User: The target is a bacterial acylphosphatase, a small enzyme that hydrolyses acyl phosphates; the stretch used here may be one domain of a longer protein. Its sequence is: MNVDAFEVRVRGRVHGVCFRASTRRAAPELGLVGWVRDEADGSVAMHVHGPPGALEQFQAWTHRGPPGARVDTVEVASVAVESRLETFEVRR
The binder is a 91-residue minibinder, which starts as: DEEKEIEKKFEEKIKELKKFLEENKDSPEYEELQLIIEDLELDFEDAVKNYRKNGVSLKEALKKAIEQYKKYAAPSPLTSYIFKVIERVVQ

The two are predicted to dock like this:
């Protein structure tokens, strides 16, 4: 089974538009585990772990975001898989 | 103290909003309402932590968060109701 991990950072109008709650619902529906966090600089950071096809669909979703969001940039970086991740959670 | 009263009020209003959510289970807006309520809870948790750790005003942090949701949310009677209810926490 092929599993990859990405860190994703979105910028724009991404705070106060339910990005964290939306990600917590969208990622598990794709079978992804990981976390999402609001950053002090106004961005939203995400770490997602799962099959490459699911990750590709997730990345496409982050370009849109929830209905109230305006996503100006999406930065993606491959990262090491962390086998301890079993759920998707909101972090601080 | 004022912060404990705000925390108690928030818990009471969230219970009211969750009941409102259940009453609107068949609404096409149900998932949006649910997301707003969940994200409000996340903001509250962050605001309480910042208050306890750094002394940042809980009331002002919540006011700012609510204003942001109101600015960006699509207008509807159901989302407006959520904001009217939660605003009472910080009025």
């Amino acid at each position: 089974m092929n599993v990859d991990a990405f860190e994703v950072r979105v910028r724009g109008r991404v705070h106060g538009v339910c990005f964290r709650a939306s990600t917590r619902r969208a990622a598990p529906e794709l079978g992804l585990v990981g976390w999402v966090r609001d950053e002090a600089d106004g961005s939203v950071a995400m770490h997602v772990h799962g099959p490459p096809g699911a990750l590709e669909q997730f990345q496409a979703w982050t370009h849109r975001g929830p209905p109230g969001a305006r996503v100006d940039t999406v930065e993606v970086a491959s990262v090491a898989v962390e086998s301890r991740l079993e759920t998707f959670e909101v972090r601080r | 103290d004022e912060e404990k009263e705000i925390e108690k009020k928030f818990e009471e209003k969230i219970k009211e909003l969750k009941k409102f959510l259940e009453e609107n289970k068949d609404s096409p807006e149900y998932e949006e309402l649910q997301l707003i309520i969940e994200d409000l809870e996340l903001d509250f948790e962050d605001a309480v932590k910042n208050y306890r750790k750094n002394g940042v005003s809980l009331k002002e942090a919540l006011k700012k968060a609510i204003e942001q949701y109101k600015k960006y949310a699509a207008p509807s009677p159901l989302t407006s109701y959520i904001f009217k209810v939660i605003e009472r926490v910080v009025q």
What does the site look like?

Advisor: It is strongly basic. The target's Arg20, Arg24 and Arg25 sit on a helix with Ala21 and Ser22, and Arg13 and Arg92 lie in loops nearby. Between them are small or apolar patches: Gly16, Val17, Cys18 and Val90. The binder's helix 2 brings acids (Glu38, Asp39, Asp43, Asp46) to the arginines and places Leu35 and Leu42 on the apolar parts. Its helix 3 adds Tyr69 and Tyr72 near the loop from Arg13 to Cys18. All of this is computed: no laboratory measurement supports the structures or the binding outcomes, which are predictions throughout.

User: Start in the middle of helix 2. What does D39I do?

Advisor: Asp39 lies against the target's Cys18 and Ala21, forms a salt bridge with Arg20 and hydrogen-bonds to the backbone of Ala21. The isoleucine variant is predicted to bind more weakly, so the starting design remains the current lead. The model gives no trustworthy placement for Ile39. A likely reason is that an apolar side chain can't replace the acid's charge or its hydrogen bond.

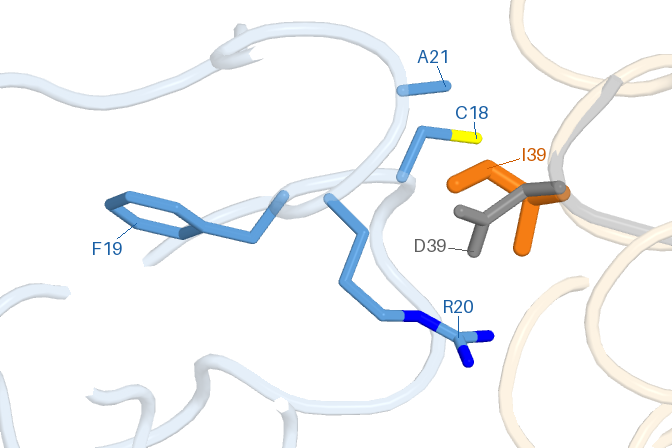
D39I, with the old side chain in gray, the new one in orange and the target's Cys18, Phe19, Arg20 and Ala21 in blue. These views use one predicted model apiece and draw its polar contacts as dashes; a bond that most other predictions lack is treated as absent in the text.

User: On helix 3, what about Q68H?

Advisor: Gln68 sits at the edge of the interface, only just reaching the target's His15 and Gly16. Predicted binding is reduced with histidine, and the current lead is kept. His68 makes the same marginal contact, while the binder's Asp39 picks up a hydrogen bond to the backbone of Cys18. Nothing in these contacts accounts for the loss.

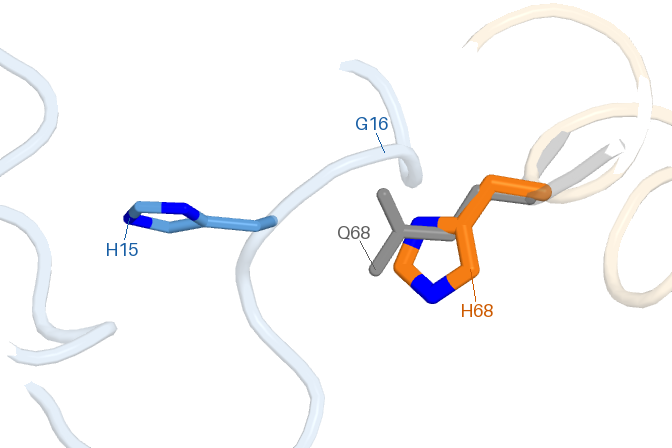
Q68H beside the target's His15 and Gly16.

User: Back to position 39, this time with an aromatic ring: D39Y?

Advisor: The acid being replaced is the one that pairs with the target's Arg20 and bonds to the Ala21 backbone. This change is computed to be strongly unfavorable, and the current lead stands. As with isoleucine, the new residue has no reliable modelled position. Tyrosine is polar but uncharged and much bulkier, so lost charge and added size may both count against it.

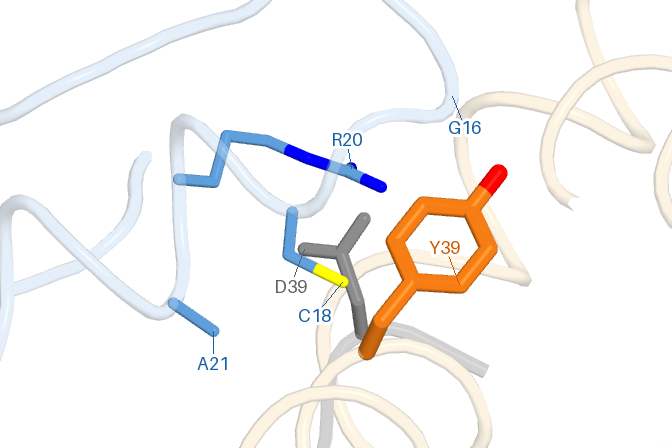
D39Y near the target's Gly16, Cys18, Arg20 and Ala21.

User: And Q68K, at the edge position on helix 3?

Advisor: Here the glutamine with marginal contact to His15 and Gly16 becomes a longer, positively charged residue. The variant is predicted to bind more tightly and becomes the current lead. Lys68 now rests against the target's Gly16, although its charge comes close to that of Arg20, and the binder's Leu35 loses its contact with Arg25. The longer side chain's better reach probably outweighs the like charges.

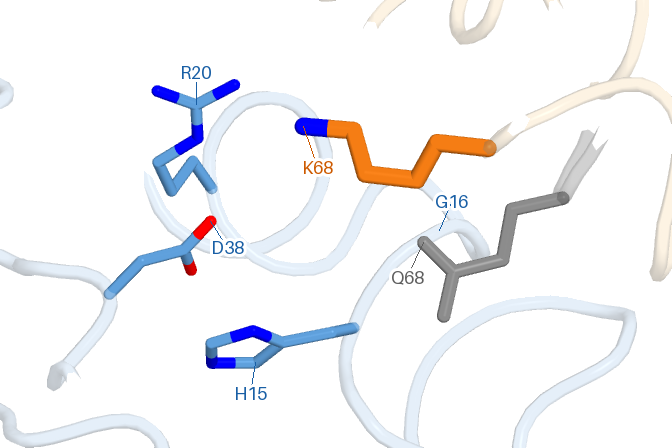
Q68K with the target's His15, Gly16, Arg20 and Asp38.

User: Farther along helix 2, what happens with N50Q?

Advisor: Asn50 has no lasting contact with the target. Predicted binding is essentially unchanged, so the change isn't carried forward. Gln50 finds no steady partner either, which fits: one neutral amide has replaced another, slightly longer.

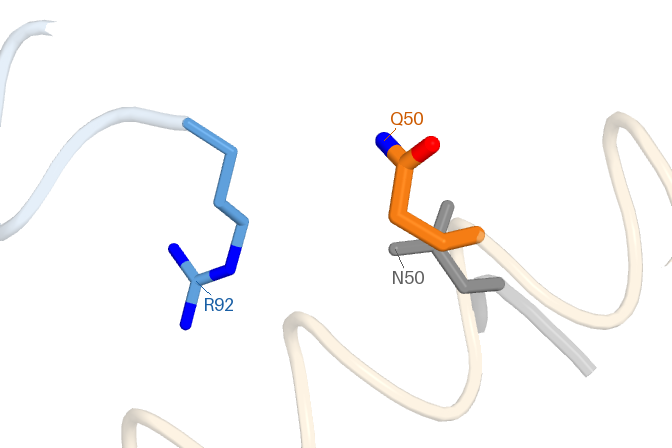
N50Q and the target's Arg92.

User: Would a smaller apolar residue suit position 39? Take D39V.

Advisor: Asp39 still has its salt bridge with Arg20, its hydrogen bond to the Ala21 backbone and its contacts with Cys18 and Ala21. The valine variant shows a predicted loss, and the current lead holds. Val39 touches only the target's Ala21, and the whole binder settles in a different pose. Losing the acid's polar contacts is again the likely cause, though the shifted pose blurs the comparison.

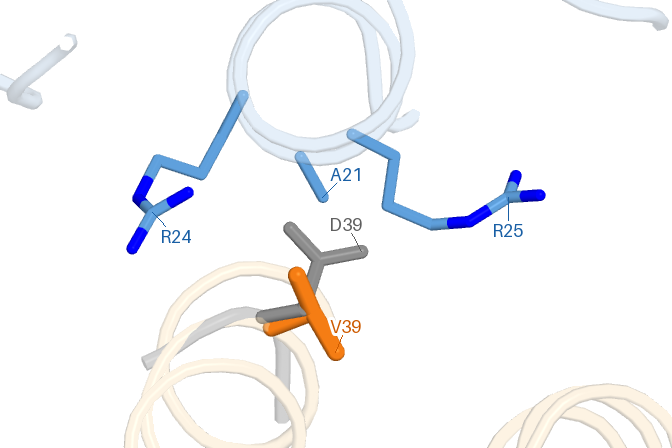
D39V with the target's Ala21, Arg24 and Arg25.

User: Now N50D, at the position where glutamine was tried?

Advisor: The starting point is the same asparagine with no steady contact. This change is predicted to strengthen binding, and it joins Q68K in the current lead. Asp50 forms a salt bridge with the target's Arg92. Since glutamine found no partner here, negative charge seems to be what matters.

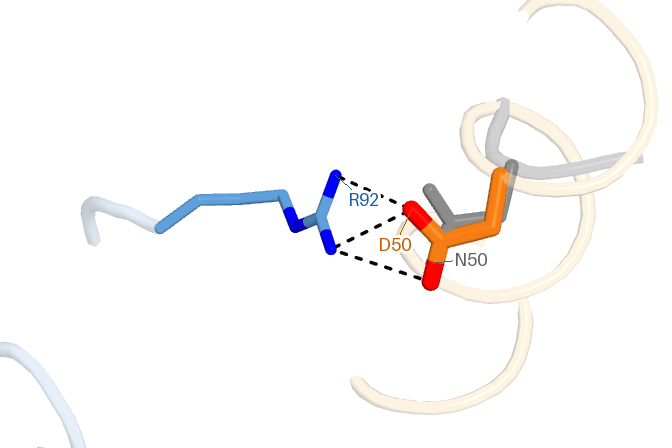
N50D facing the target's Arg92.

User: What does reversing a charge do, as in E38R?

Advisor: Glu38 forms a salt bridge with the target's Arg25 in the current lead. The arginine variant carries a large predicted loss and is dropped. Its new side chain can't be placed with confidence. Repulsion between like charges is the probable reason, with Arg24 and Arg25 both in this area.

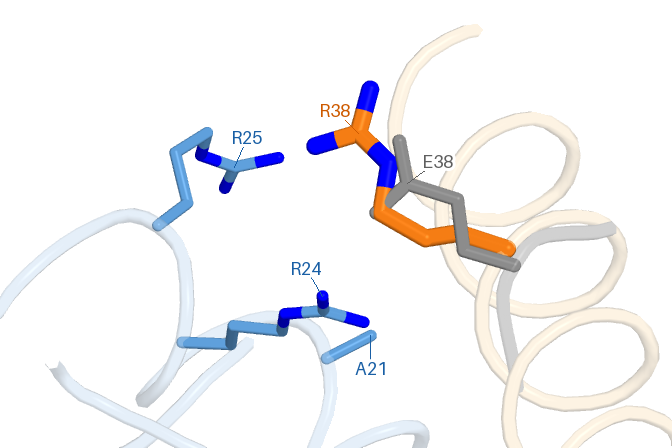
E38R near the target's Ala21, Arg24 and Arg25.

User: What about a change far from the site, D1E?

Advisor: Asp1 is in the loop at the start of the chain and has no steady target contact. Even so, the variant is predicted to bind much more weakly, and the current lead stays put. Glu1 touches nothing on the target either. Elsewhere, Gln34 loses its hydrogen bond to Arg25, Leu35 trades Ser22 for Arg25, and Tyr72 leaves Arg13 while gaining a hydrogen bond to the backbone of Pro67. These shifts don't explain so large a drop from such a mild change.

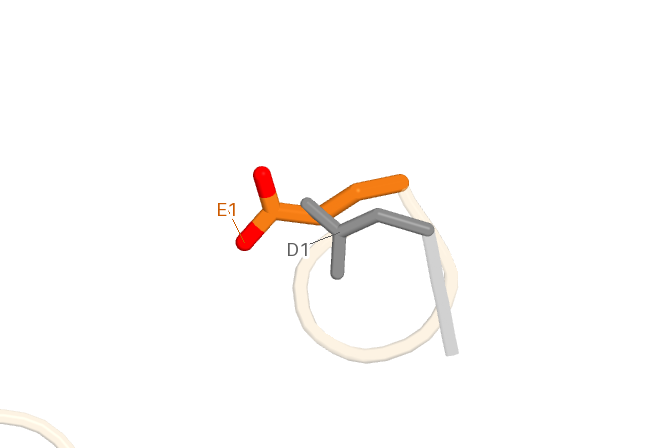
D1E, with no target residue close enough to be drawn.

User: And D46K, another charge reversal on helix 2?

Advisor: Asp46 bridges two of the target's arginines, Arg20 and Arg92, and also lies against Arg92. Lysine here is computed to be highly unfavorable, so the aspartate stays. The model offers no dependable position for Lys46. A positive charge facing two arginines would be expected to repel them.

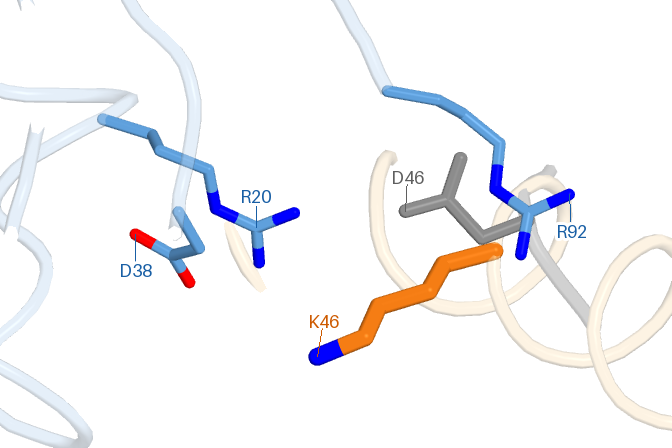
D46K with the target's Arg20, Asp38 and Arg92.

User: Does the ring at position 69 matter? Consider Y69Q.

Advisor: Tyr69 covers the target's Gly16 and Cys18 and hydrogen-bonds to Arg20. Predicted binding is about the same with glutamine, and the current lead keeps its tyrosine. Gln69 touches only Gly16. Around it, Leu42 gains Ala21, Asp39 loses its contacts with Ala21, and Lys68 moves away from Arg20. These gains and losses may roughly cancel, and the ring doesn't look essential.

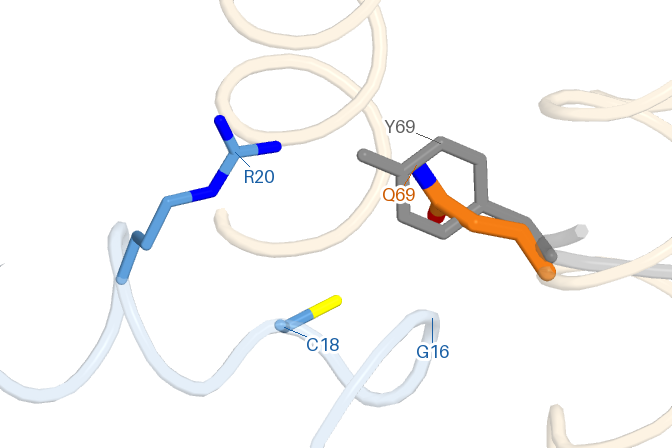
Y69Q with the target's Gly16, Cys18 and Arg20.

User: What if the leucine on helix 2 is trimmed, L42A?

Advisor: Leu42 rests against the target's Arg20 and Val90. Cutting it back to alanine brings a large predicted loss, and the current lead is unchanged. The alanine has no confident modelled placement. The smaller side chain probably leaves too little apolar surface to cover this patch.

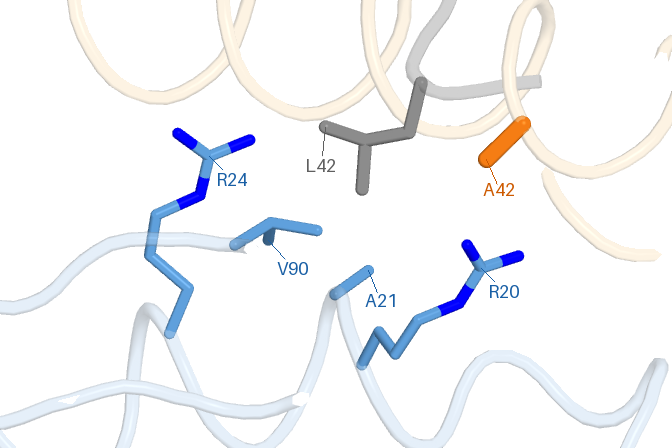
L42A among the target's Arg20, Ala21, Arg24 and Val90.

User: Is lysine any easier than arginine at position 38, with E38K?

Advisor: The residue at stake is again the glutamate paired with the target's Arg25. The lysine variant is predicted to bind far more weakly and isn't adopted. Like Arg38, Lys38 has no reliable position. Both replacements put a positive charge beside arginines, so repulsion remains the simplest reading.

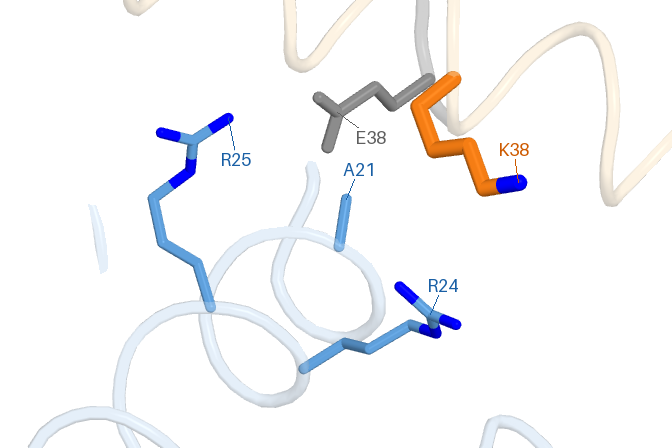
E38K near the target's Ala21, Arg24 and Arg25.

User: D39Y was tried on the starting design. What does it do on the current lead, with Lys68 and Asp50 in place?

Advisor: Asp39 has the same contacts as before: Cys18, Ala21 and its backbone, and the salt bridge with Arg20. The change again gives a large predicted loss, and the lead keeps its aspartate. Tyr39 still lacks a confident placement. The two adopted changes don't rescue it, which fits a need for the small acid itself.

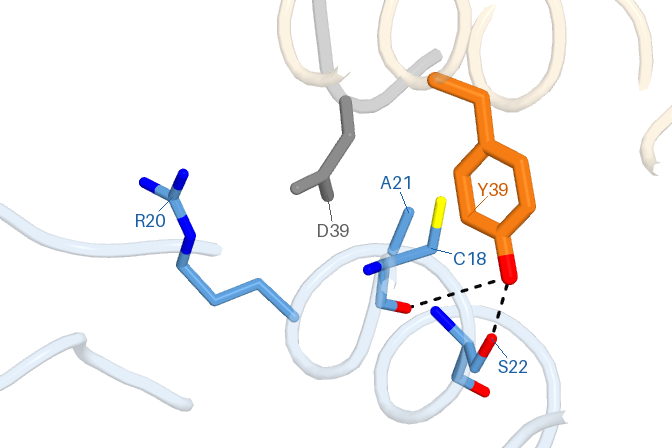
D39Y on the current lead, with the target's Cys18, Arg20, Ala21 and Ser22.

User: Suppose position 46 is made neutral and not positive: D46Q?

Advisor: Asp46 holds salt bridges with the target's Arg20 and Arg92. Without the charge, binding is predicted to be much weaker, and the current lead remains. Gln46 still lies against Arg92 but has no salt bridge, and Leu35 loses Ser22. Staying polar and in contact is apparently not enough; the negative charge seems to be needed.

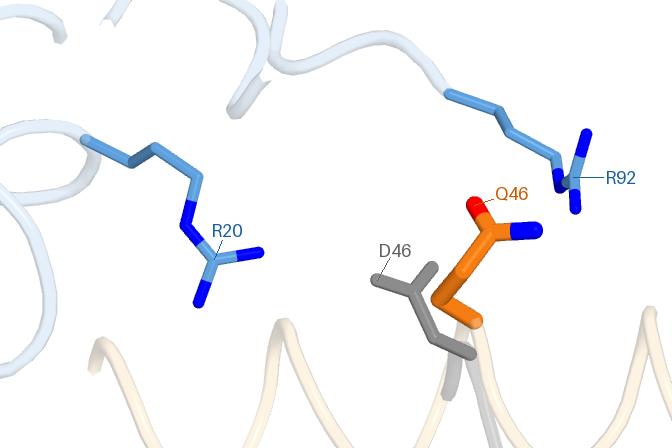
D46Q with the target's Arg20 and Arg92.

User: At position 69, what about a positive charge, Y69K?

Advisor: Tyr69 touches Gly16 and Cys18 and hydrogen-bonds to Arg20. The lysine variant shows a predicted gain and becomes the current lead, alongside Q68K and N50D. Lys69 keeps only the contact with the target's Cys18. Leu42 gains Ala21, but Leu35 loses Cys18, Asp39 loses its salt bridge with Arg20, and Asp46 no longer lies against Arg92. On paper that is more lost than gained, so the contacts leave the improvement unexplained.

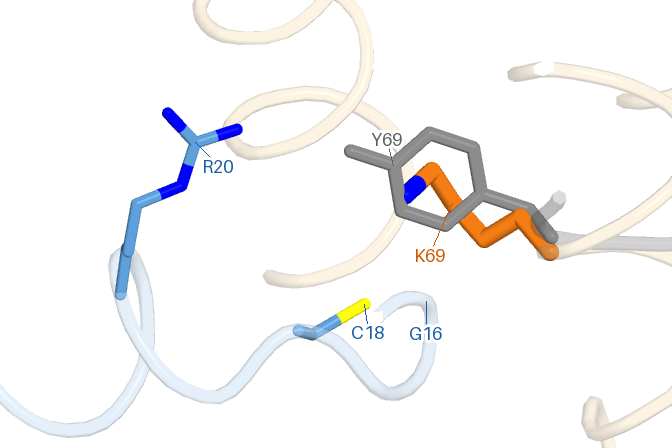
Y69K with the target's Gly16, Cys18 and Arg20.

User: With so many arginines around, could an acid replace the leucine, as in L42D?

Advisor: Leu42 now covers the target's Arg20, Ala21 and Val90. The aspartate variant is predicted to bind more weakly, so the leucine stays. Asp42 does form salt bridges with Arg24 and Arg92 and still touches Val90. Asp39 regains its salt bridge with Arg20 but loses its contacts with Ala21. The new charge pairs probably don't repay the lost apolar cover, in line with the alanine result.

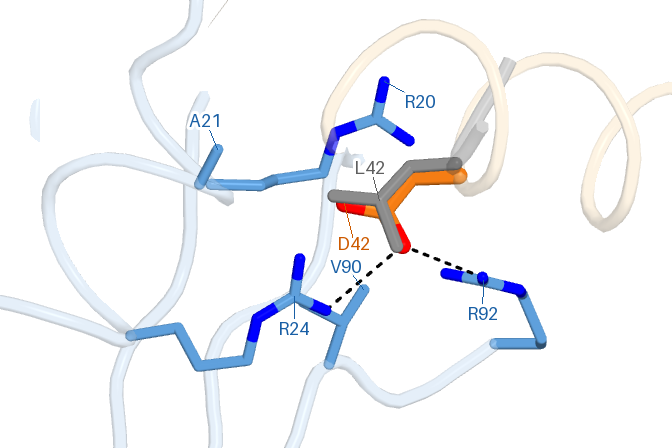
L42D with the target's Arg20, Ala21, Arg24, Val90 and Arg92.

User: So which design comes out best?

Advisor: The one carrying Q68K, N50D and Y69K, with a large predicted gain over the starting design. Its sequence is: DEEKEIEKKFEEKIKELKKFLEENKDSPEYEELQLIIEDLELDFEDAVKDYRKNGVSLKEALKKAIEKKKKYAAPSPLTSYIFKVIERVVQ

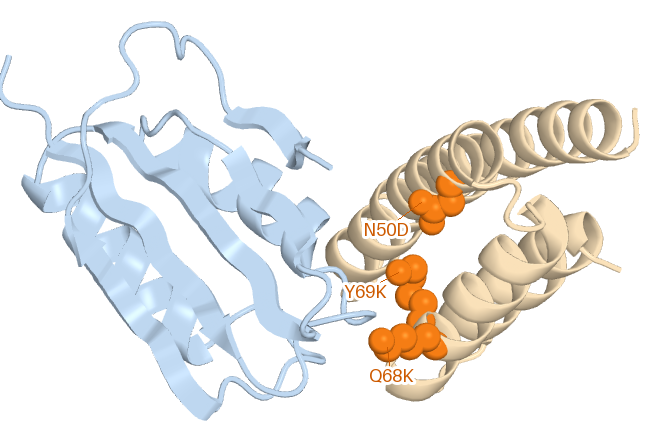
The whole final complex, with the target in pale blue, the binder in pale orange and the changed side chains as orange spheres.

User: What does this target want from a binder, then?

Advisor: Above all, the predictions favor acids on helix 2 facing the arginines. Position 38 should stay negative, since both basic replacements fail badly there. Position 46 needs its charge, as even neutral glutamine is costly. Position 39 favors a small acid over isoleucine, valine or tyrosine. At position 50 aspartate helps where glutamine does nothing. Asp43, which pairs with Arg20, is untested but fits the pattern.

Between the acids, position 42 wants a sizeable apolar side chain: alanine is too small, and aspartate loses cover despite its new salt bridges. Leu35 appears to play a similar part, though no change tests it.

Helix 3 is more permissive. Lysine is favored at 68, where histidine isn't, and at 69, where glutamine is merely neutral; the reason at 69 remains open. That tolerance shouldn't be extended to helix 2, where positive charge at 38 or 46 is the clearest thing to avoid. D1E adds a caution: a mild change far from the site can carry a large predicted cost that the contacts don't explain.